The target is a DUF3277 family protein from Burkholderiales, possibly a single domain of it, and the binder is a 121-residue nanobody. Structures and outcomes alike are computed rather than measured, with each change judged by how a structure prediction model rates the interface.

Target sequence: MSDFLNFDDTYTKTALVLGVTATNFKTDDGKQIDQAKVTIYAELSGEMAVGGTGTQLLWGTSANAINLKNSGKQFPAMVELKVRKGARGLGKEAEEIVEFKYLQAARVVPVEPAKRAA

Starting design: QVQLVESGGGLVQPGGSLRLSCAASGIIFSKYDVGWYRQAPGKQRELVARSLGNSLTVYADSVKGRFTISRDNDKSTVYLQMNSLKPEDTAVYYCNIATKWSPGIPNYQSWGQGTQVTVSS

This is the structural model for those sequences.
């Protein structure tokens, strides 16, 4: 049974995108690798964790990254991403970006302690 | 079920200040990104400020140095202190929470109903 076209398996989420890059080359056995990767801020989790990291999702081919670079849009940025969950056959729980909507450049600062007017 | 209760909007003169609050219930607040968006008539909703988990804060360039977001996880409340208000800040301001970005984590987000901020002479 195929579930490759379960359209309820996409979601939209606003993300802090740190950057976009691409790879486009041939492997030693002649296979073409052509992909864009988006690096997204994710806070580390767990009781002993502090801060965050960058995690990567695929976003089509290198053309996506090249077009974005040529647009002059600045990063880090807030971006609205549409993500397809569970791309079967590409590894378990693989997610990939199917829409990338640049919203605005982002000024990023550390969180300050909770504040109330004294 | 998550409930978001916004307050603090109103009418203010240019150069004035307002403080928005958004109290959340039904969640462990520290597990979420929380923030403020705004929408002016005829424009798309835009980010104002967002607390990314407990580590980073993001601001739109248009509010640089004038607005400050803060969160109080113990009271499940996020605040937006808005100083030096300008007419272009006039908008409906929306509180938003969302699950922190993590691979494989189901997406969940919720919006408040909005509070009007009007900056006019």
């Amino acid at each position: 049974m195929s579930d490759f076209l379960n359209f309820d398996d996409t979601y939209t989420k606003t993300a802090l995108v740190l950057g976009v890059t691409a790879t486009n080359f041939k492997t030693d056995d002649g296979k073409q690798i052509d992909q864009a990767k988006v690096t997204i801020y994710a806070e580390l989790s767990g009781e002993m964790a502090v801060g965050g990291t960058g995690t990567q999702l695929l976003w089509g081919t290198s053309a996506n990254a090249i077009n974005l670079k040529n647009s002059g849009k600045q990063f880090p940025a807030m971006v609205e991403l549409k993500v397809r969950k569970g791309a079967r056959g590409l590894g378990k729980e693989a997610e990939e970006i199917v829409e990338f909507k640049y919203l605005q450049a982002a000024r990023v600062v550390p969180v300050e302690p909770a504040k109330r007017a004294a | 079920q998550v409930q978001l209760v916004e307050s603090g909007g109103g009418l203010v003169q240019p150069g004035g200040s307002l403080r928005l609050s958004c109290a959340a219930s039904g969640i462990i607040f520290s597990k979420y990104d929380v923030g403020w968006y705004r929408q002016a008539p005829g424009k798309q909703r835009e980010l104002v400020a967002r607390s990314l988990g407990n580590s980073l804060t993001v601001y739109a360039d248009s509010v640089k140095g004038r607005f400050t977001i803060s969160r109080d996880n113990d009271k499940s409340t996020v605040y937006l202190q808005m100083n030096s208000l300008k007419p272009e800040d006039t908008a409906v301001y929306y509180c938003n929470i969302a699950t922190k970005w993590s691979p494989g984590i189901p997406n969940y987000q919720s919006w408040g109903q909005g509070t009007q901020v009007t900056v006019s002479s």

Numbering is sequential along each chain, not by an antibody scheme. Target residues are labelled as such, and all others are the binder's.

In CDR2, T57 and Y59 pair backbone to backbone with target V109 and R107, while L52, L56 and V58 cover target L16, Y41, M78, A106 and V108. N54 and S55 hydrogen-bond to target E43, which also forms a salt bridge with K100 of CDR3. W101 lies against target K13, A15, I40, L57 and L81, and T99 and N107 hold the target's Y11 to K13 stretch. Framework L47 and K64 meet target Q104 and R107.

Each variant is built on the working design, the best so far, and its replacements are carried forward only if it improves on that design.

## Variant 1: V58->P, Y59->K

With V58->P and Y59->K, predicted binding gets worse. V58 touches target L16, M78 and A106, whereas proline keeps only M78. K59 preserves the backbone bond to target R107 and the contact with V109. The likelier cost is at 58, where proline covers less hydrophobic surface and is a poor fit for an extended backbone.

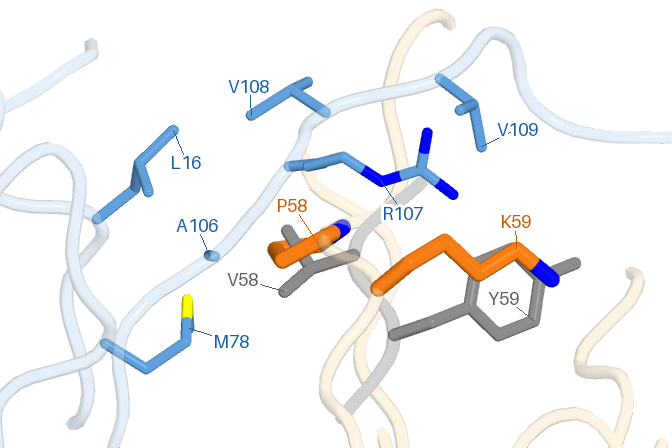
V58->P and Y59->K near target L16, M78, A106, R107 and V109, with old side chains gray, new ones orange and target residues blue. Only one of the repeated predictions is pictured each time, with dashes for its possible hydrogen bonds; the discussion ignores those that don't recur across predictions.

## Variant 2: G53->S, K100->R

Per the model, G53->S with K100->R probably lowers affinity sharply. No reliable pose emerges, so there are no new contacts to read. In the working design, G53 grazes target E43 and K100 forms a salt bridge to it. Arginine keeps the charge but changes its geometry, and serine restricts the backbone more than glycine, so either could be responsible.

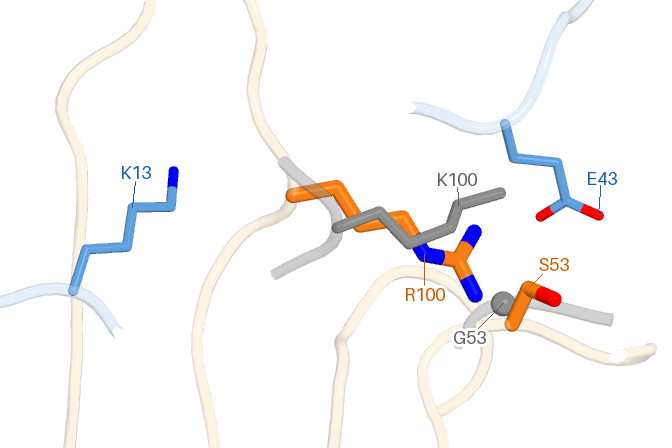
G53->S and K100->R beside target K13 and E43.

## Variant 3: N54->W, Y59->H

The pairing of N54->W and Y59->H is a predicted step back from the working design. W54 keeps the backbone bond to target E43, but its large ring finds no new partner. H59 still pairs with target R107 yet loses tyrosine's contact with V109, perhaps because its ring is smaller and more polar. T99 also loses a hydrogen bond to target K13.

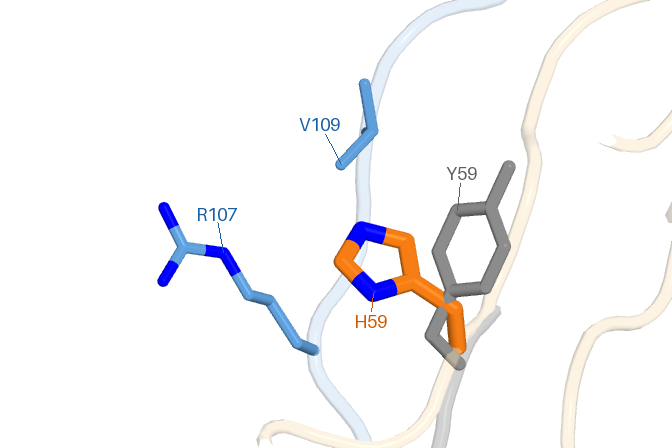
Y59->H beside target R107 and V109.

## Variant 4: Y59->F, W101->I

Y59->F with W101->I is predicted to impair binding. F59 makes the same contacts as tyrosine. Tryptophan at 101 spans target K13, A15, I40, L57 and L81, while isoleucine reaches only A15. Although the replacements are not separated, this suggests that the site needs a broad side chain as well as a hydrophobic one.

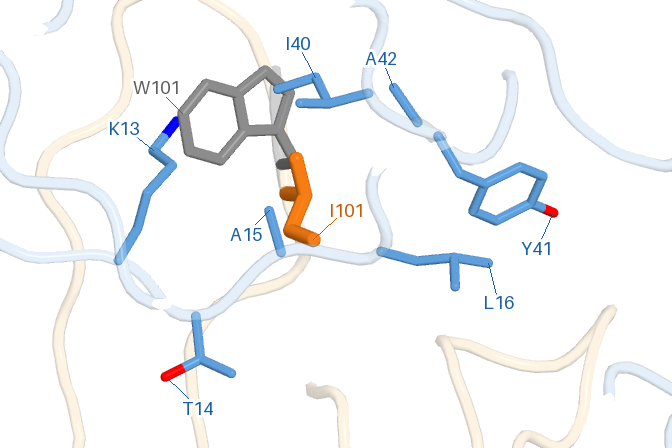
W101->I among target K13, A15 and I40.

## Variant 5: T57->A, P106->R

Once T57->A and P106->R are made, the modelled interaction stays about the same. A57 retains the backbone pairing with target V109, which needs no particular side chain, and shifts its packing from V109 to V111. Neither proline nor arginine at 106 holds a steady contact. Small changes elsewhere, including framework contacts with target E112 and A114, bring no net benefit.

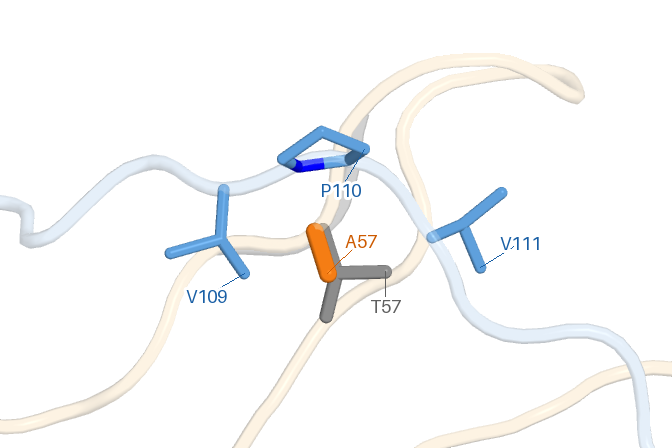
T57->A beside target V109, P110 and V111.

## Variant 6: T99->S, N107->R

The variant with T99->S and N107->R shows a loss in computed affinity. Serine gives up threonine's hydrogen bonds to target K13. Arginine at 107 still bonds to the backbone of target T12, but packs against that residue instead of Y11 and K13. A long, positive side chain may be unwelcome so near the target's lysine.

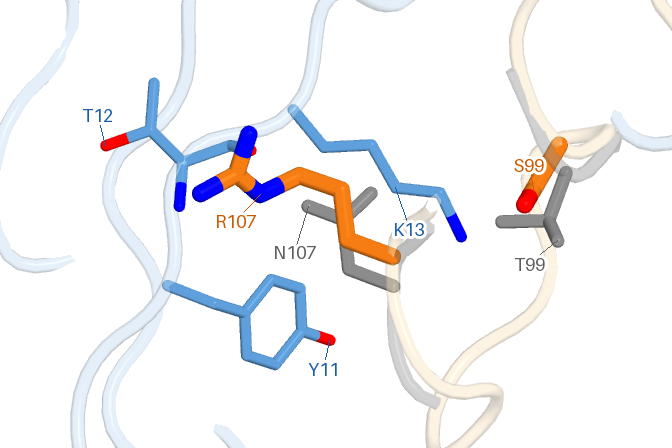
T99->S and N107->R along target Y11, T12 and K13.

## Variant 7: G53->D, Y59->F

When it comes to G53->D and Y59->F, binding is expected to get worse. F59 again keeps tyrosine's contacts. D53 gains a hydrogen bond to target Y41 and presses against E43, while N54 and S55 lose their hydrogen bonds to that glutamate. Setting one carboxylate beside another plausibly disrupts this network, at a cost the new bond does not repay.

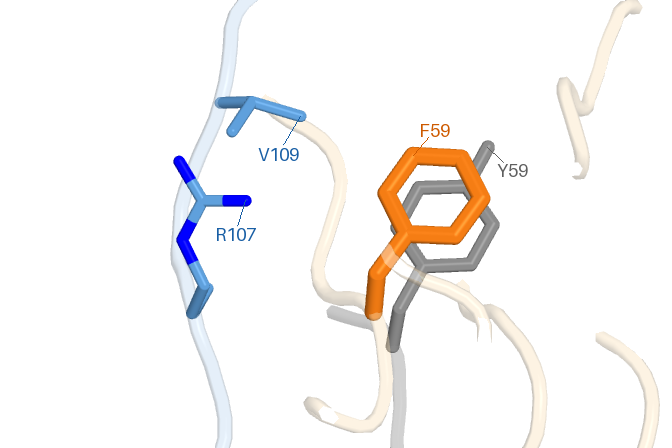
Y59->F beside target R107 and V109.

## Variant 8: P103->N, I105->K

According to the model, P103->N with I105->K probably leaves affinity much as it is. P103 only brushes target E95, and I105 has no steady partner. N103 adds a hydrogen bond to target T55, and K105 lightly touches target Y11 and E95. Such peripheral polar contacts may be worth little because water satisfies the same groups.

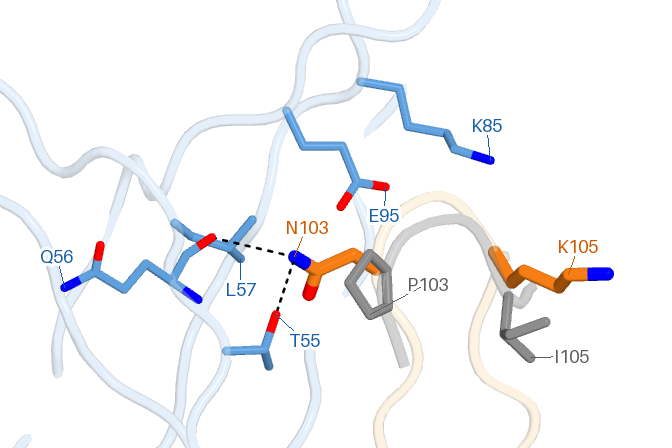
P103->N and I105->K near target T55, L57, K85 and E95.

## Variant 9: L52->W, W101->Y

Against the working design, L52->W with W101->Y is a large predicted regression. W52 keeps target L16 and Y41 and adds M78. Y101 touches target K13 and T55 but abandons A15, I40, L57 and L81. S55 loses its backbone bond to target V111, and T99 and K100 each lose a bond to target K13. Bulk at 52 and poorer filling at 101 may together unsettle both loops.

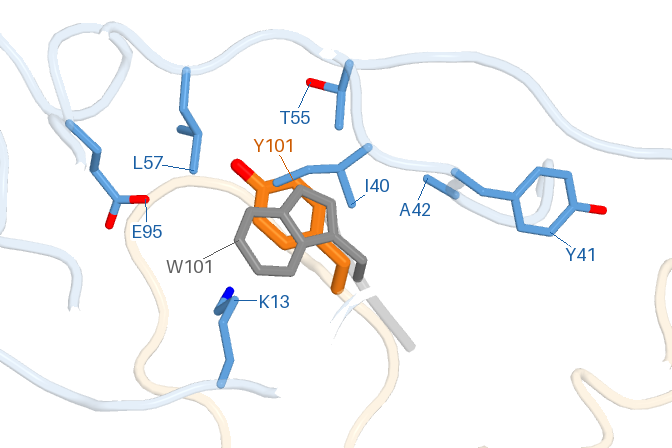
W101->Y among target K13, I40, T55 and L57.

## Variant 10: T57->R, P103->L

T57->R with P103->L is expected to make little difference to binding. Like alanine before it, arginine at 57 keeps the backbone pairing with target V109 and packs against V111. That such different residues behave alike suggests the main chain does the work here. L103 makes only glancing contact with target Y11, L57 and E95.

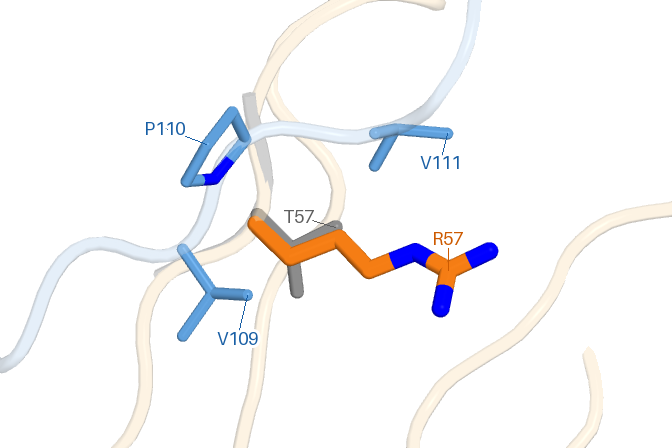
T57->R beside target V109, P110 and V111.

## Variant 11: G53->A, P106->S

Once G53->A and P106->S are in place, the predicted interaction is badly undermined. The model cannot settle on a pose, so contacts offer no explanation. Suspicion falls on 53, since P106 has no steady partner and its earlier replacement was tolerated. Serine, aspartate and alanine at 53 all accompany losses, which may reflect a loop shape that prefers glycine.

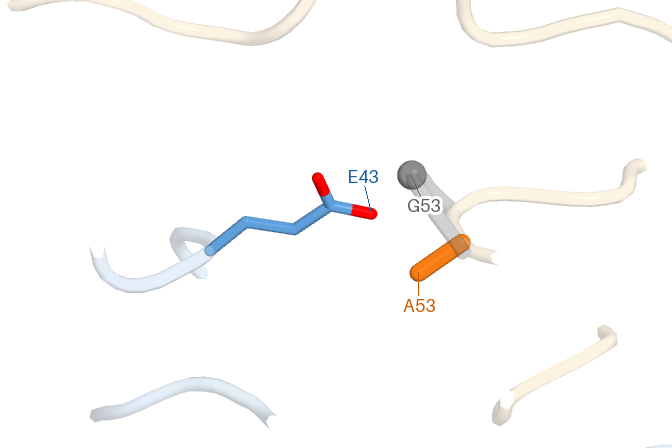
G53->A beside target E43.

## Variant 12: L56->F, G104->A

For the variant carrying L56->F and G104->A, the prediction is a loss in affinity. F56 meets target Y41 and V108 just as leucine does, so the larger ring gains no partner. A104 loses glycine's faint touch on target E95, and S55 comes away from target G51. These small changes do not clearly explain the decline.

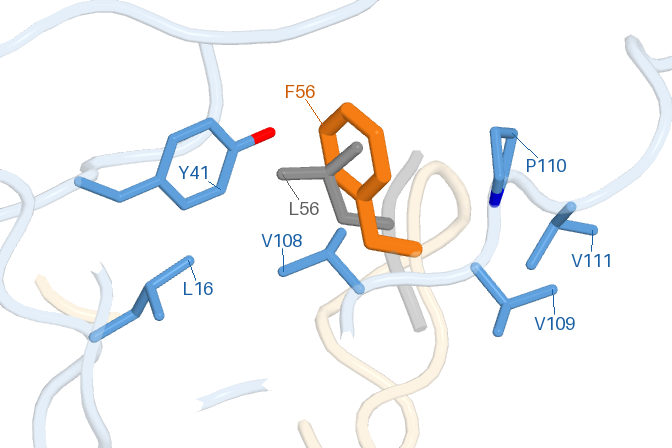
L56->F near target L16, Y41 and V108.

## Variant 13: S55->T, N107->T

With S55->T and N107->T, modelled binding stays roughly where it is. Threonine at 55 retains a hydroxyl and all of serine's contacts, adding packing against target E43. T107 keeps target K13 but loses Y11 and T12. T99 releases target K13 while the backbones of S102 and I105 take it up, so that lysine appears able to trade partners.

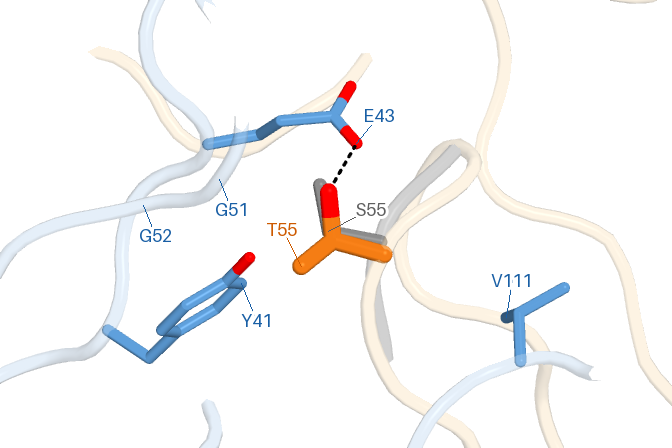
S55->T among target Y41, E43, G51 and V111.

## Variant 14: S55->Q, L56->I

By the model's estimate, S55->Q with L56->I probably does not alter affinity. Q55 loses serine's side-chain hydrogen bond to target E43 but packs against it and keeps the backbone bonds to target E43 and V111. I56 covers target Y41 and V108 as leucine does. The hydroxyl at 55 therefore looks dispensable, and either aliphatic shape seems to serve at 56.

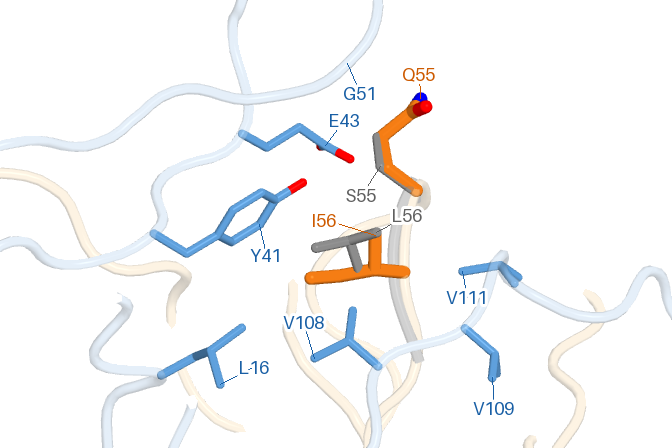
S55->Q and L56->I near target Y41, E43, G51, V108 and V111.

## Variant 15: L52->Y, V58->Y

Combining L52->Y and V58->Y is predicted to fall far behind the working design. No dependable pose is found. L52 and V58 both rest on target L16, so two tyrosines may overcrowd one hydrophobic patch and bring hydroxyls that are hard to satisfy there.

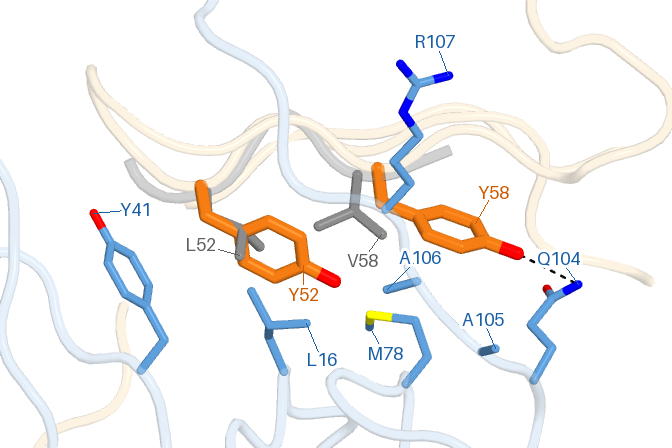
L52->Y and V58->Y around target L16, Y41, M78 and A106.

## Variant 16: V58->I, N107->D

V58->I with N107->D is predicted to improve binding. Isoleucine keeps target L16, M78 and A106, and with one more carbon also reaches V108. D107 gives up target Y11 but pairs with the backbone of T12 and hydrogen-bonds to both the backbone and side chain of T14. Its negative charge may also suit target K13, which it still touches and which now bonds to S102 instead of T99. Either replacement could drive the gain, and both enter the working design.

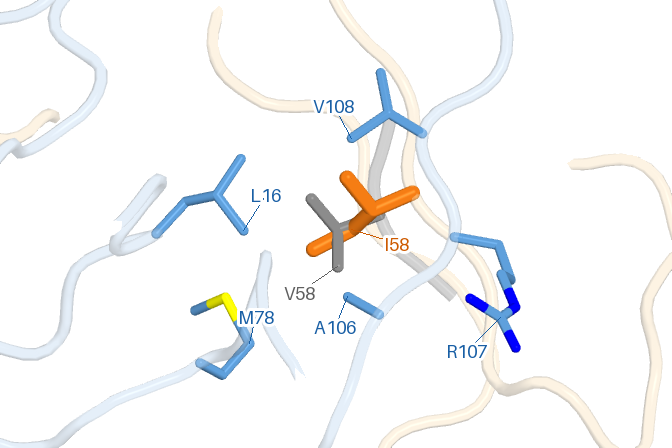
V58->I among target L16, M78, A106 and V108.

## Variant 17: L52->M, G104->M

Once L52->M and G104->M are added, the computed interaction is strengthened. M52 keeps leucine's contacts with target L16 and Y41, and R50 now reaches target M78. In the current working design, G104 offers only a backbone bond to target E95. Methionine keeps it and lies across target K85, E93, A94 and E95, where the long charged side chains have nonpolar stems to pack against. D107 loses its backbone pairing with target T12. The added coverage at 104 is the likelier benefit, though it is not isolated, and both replacements are kept.

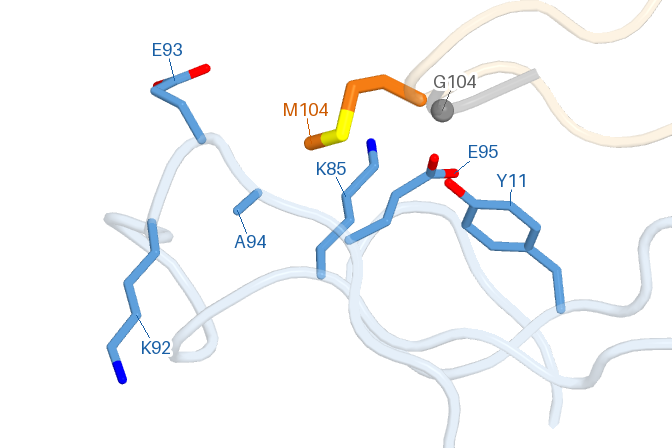
G104->M against target K85, E93, A94 and E95.

## What the target asks of a binder

The best design overall carries L52->M, V58->I, G104->M and N107->D. Its predicted binding is far better than that of the starting design, with moderate confidence in the modelled interface.

Final design: QVQLVESGGGLVQPGGSLRLSCAASGIIFSKYDVGWYRQAPGKQRELVARSMGNSLTIYADSVKGRFTISRDNDKSTVYLQMNSLKPEDTAVYYCNIATKWSPMIPDYQSWGQGTQVTVSS

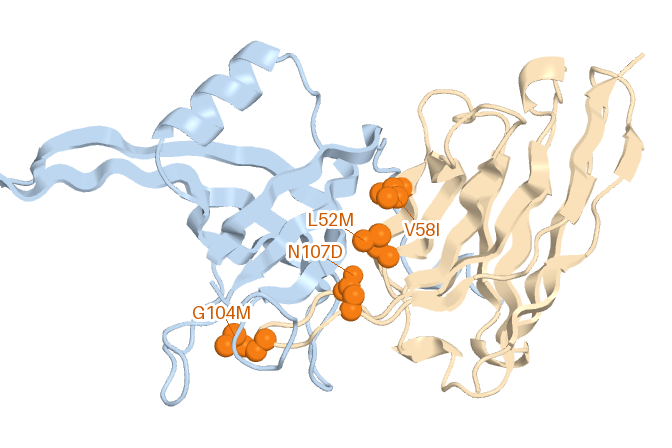
The whole final complex, with the target pale blue, the binder pale orange and side chains that differ from the start as orange spheres.

The predictions favor a CDR2 that pairs its backbone with target R107 and V109 and covers the hydrophobic patch around target L16, Y41, M78 and V108 with aliphatic side chains: methionine or leucine at 52, leucine or isoleucine at 56, and isoleucine at 58. Around target E43, they favor glycine at 53, backbone bonds from 54 and 55, and the K100 salt bridge. Tyrosine remains the safest choice at 59, though its replacements all come with a second change.

In CDR3, they favor tryptophan at 101 to span target A15, I40, L57 and L81, methionine at 104 to cover target K85 and E93 to E95, and aspartate at 107 beside target K13 and T14. Positions 55, 57, 103, 105 and 106 appear more forgiving.

The replacements to avoid are aromatics at 52, 56 or 58, proline at 58, any tested substitute for G53, smaller side chains at 101, and arginine at 107. Since every variant changes two residues, these preferences are inferences from paired changes.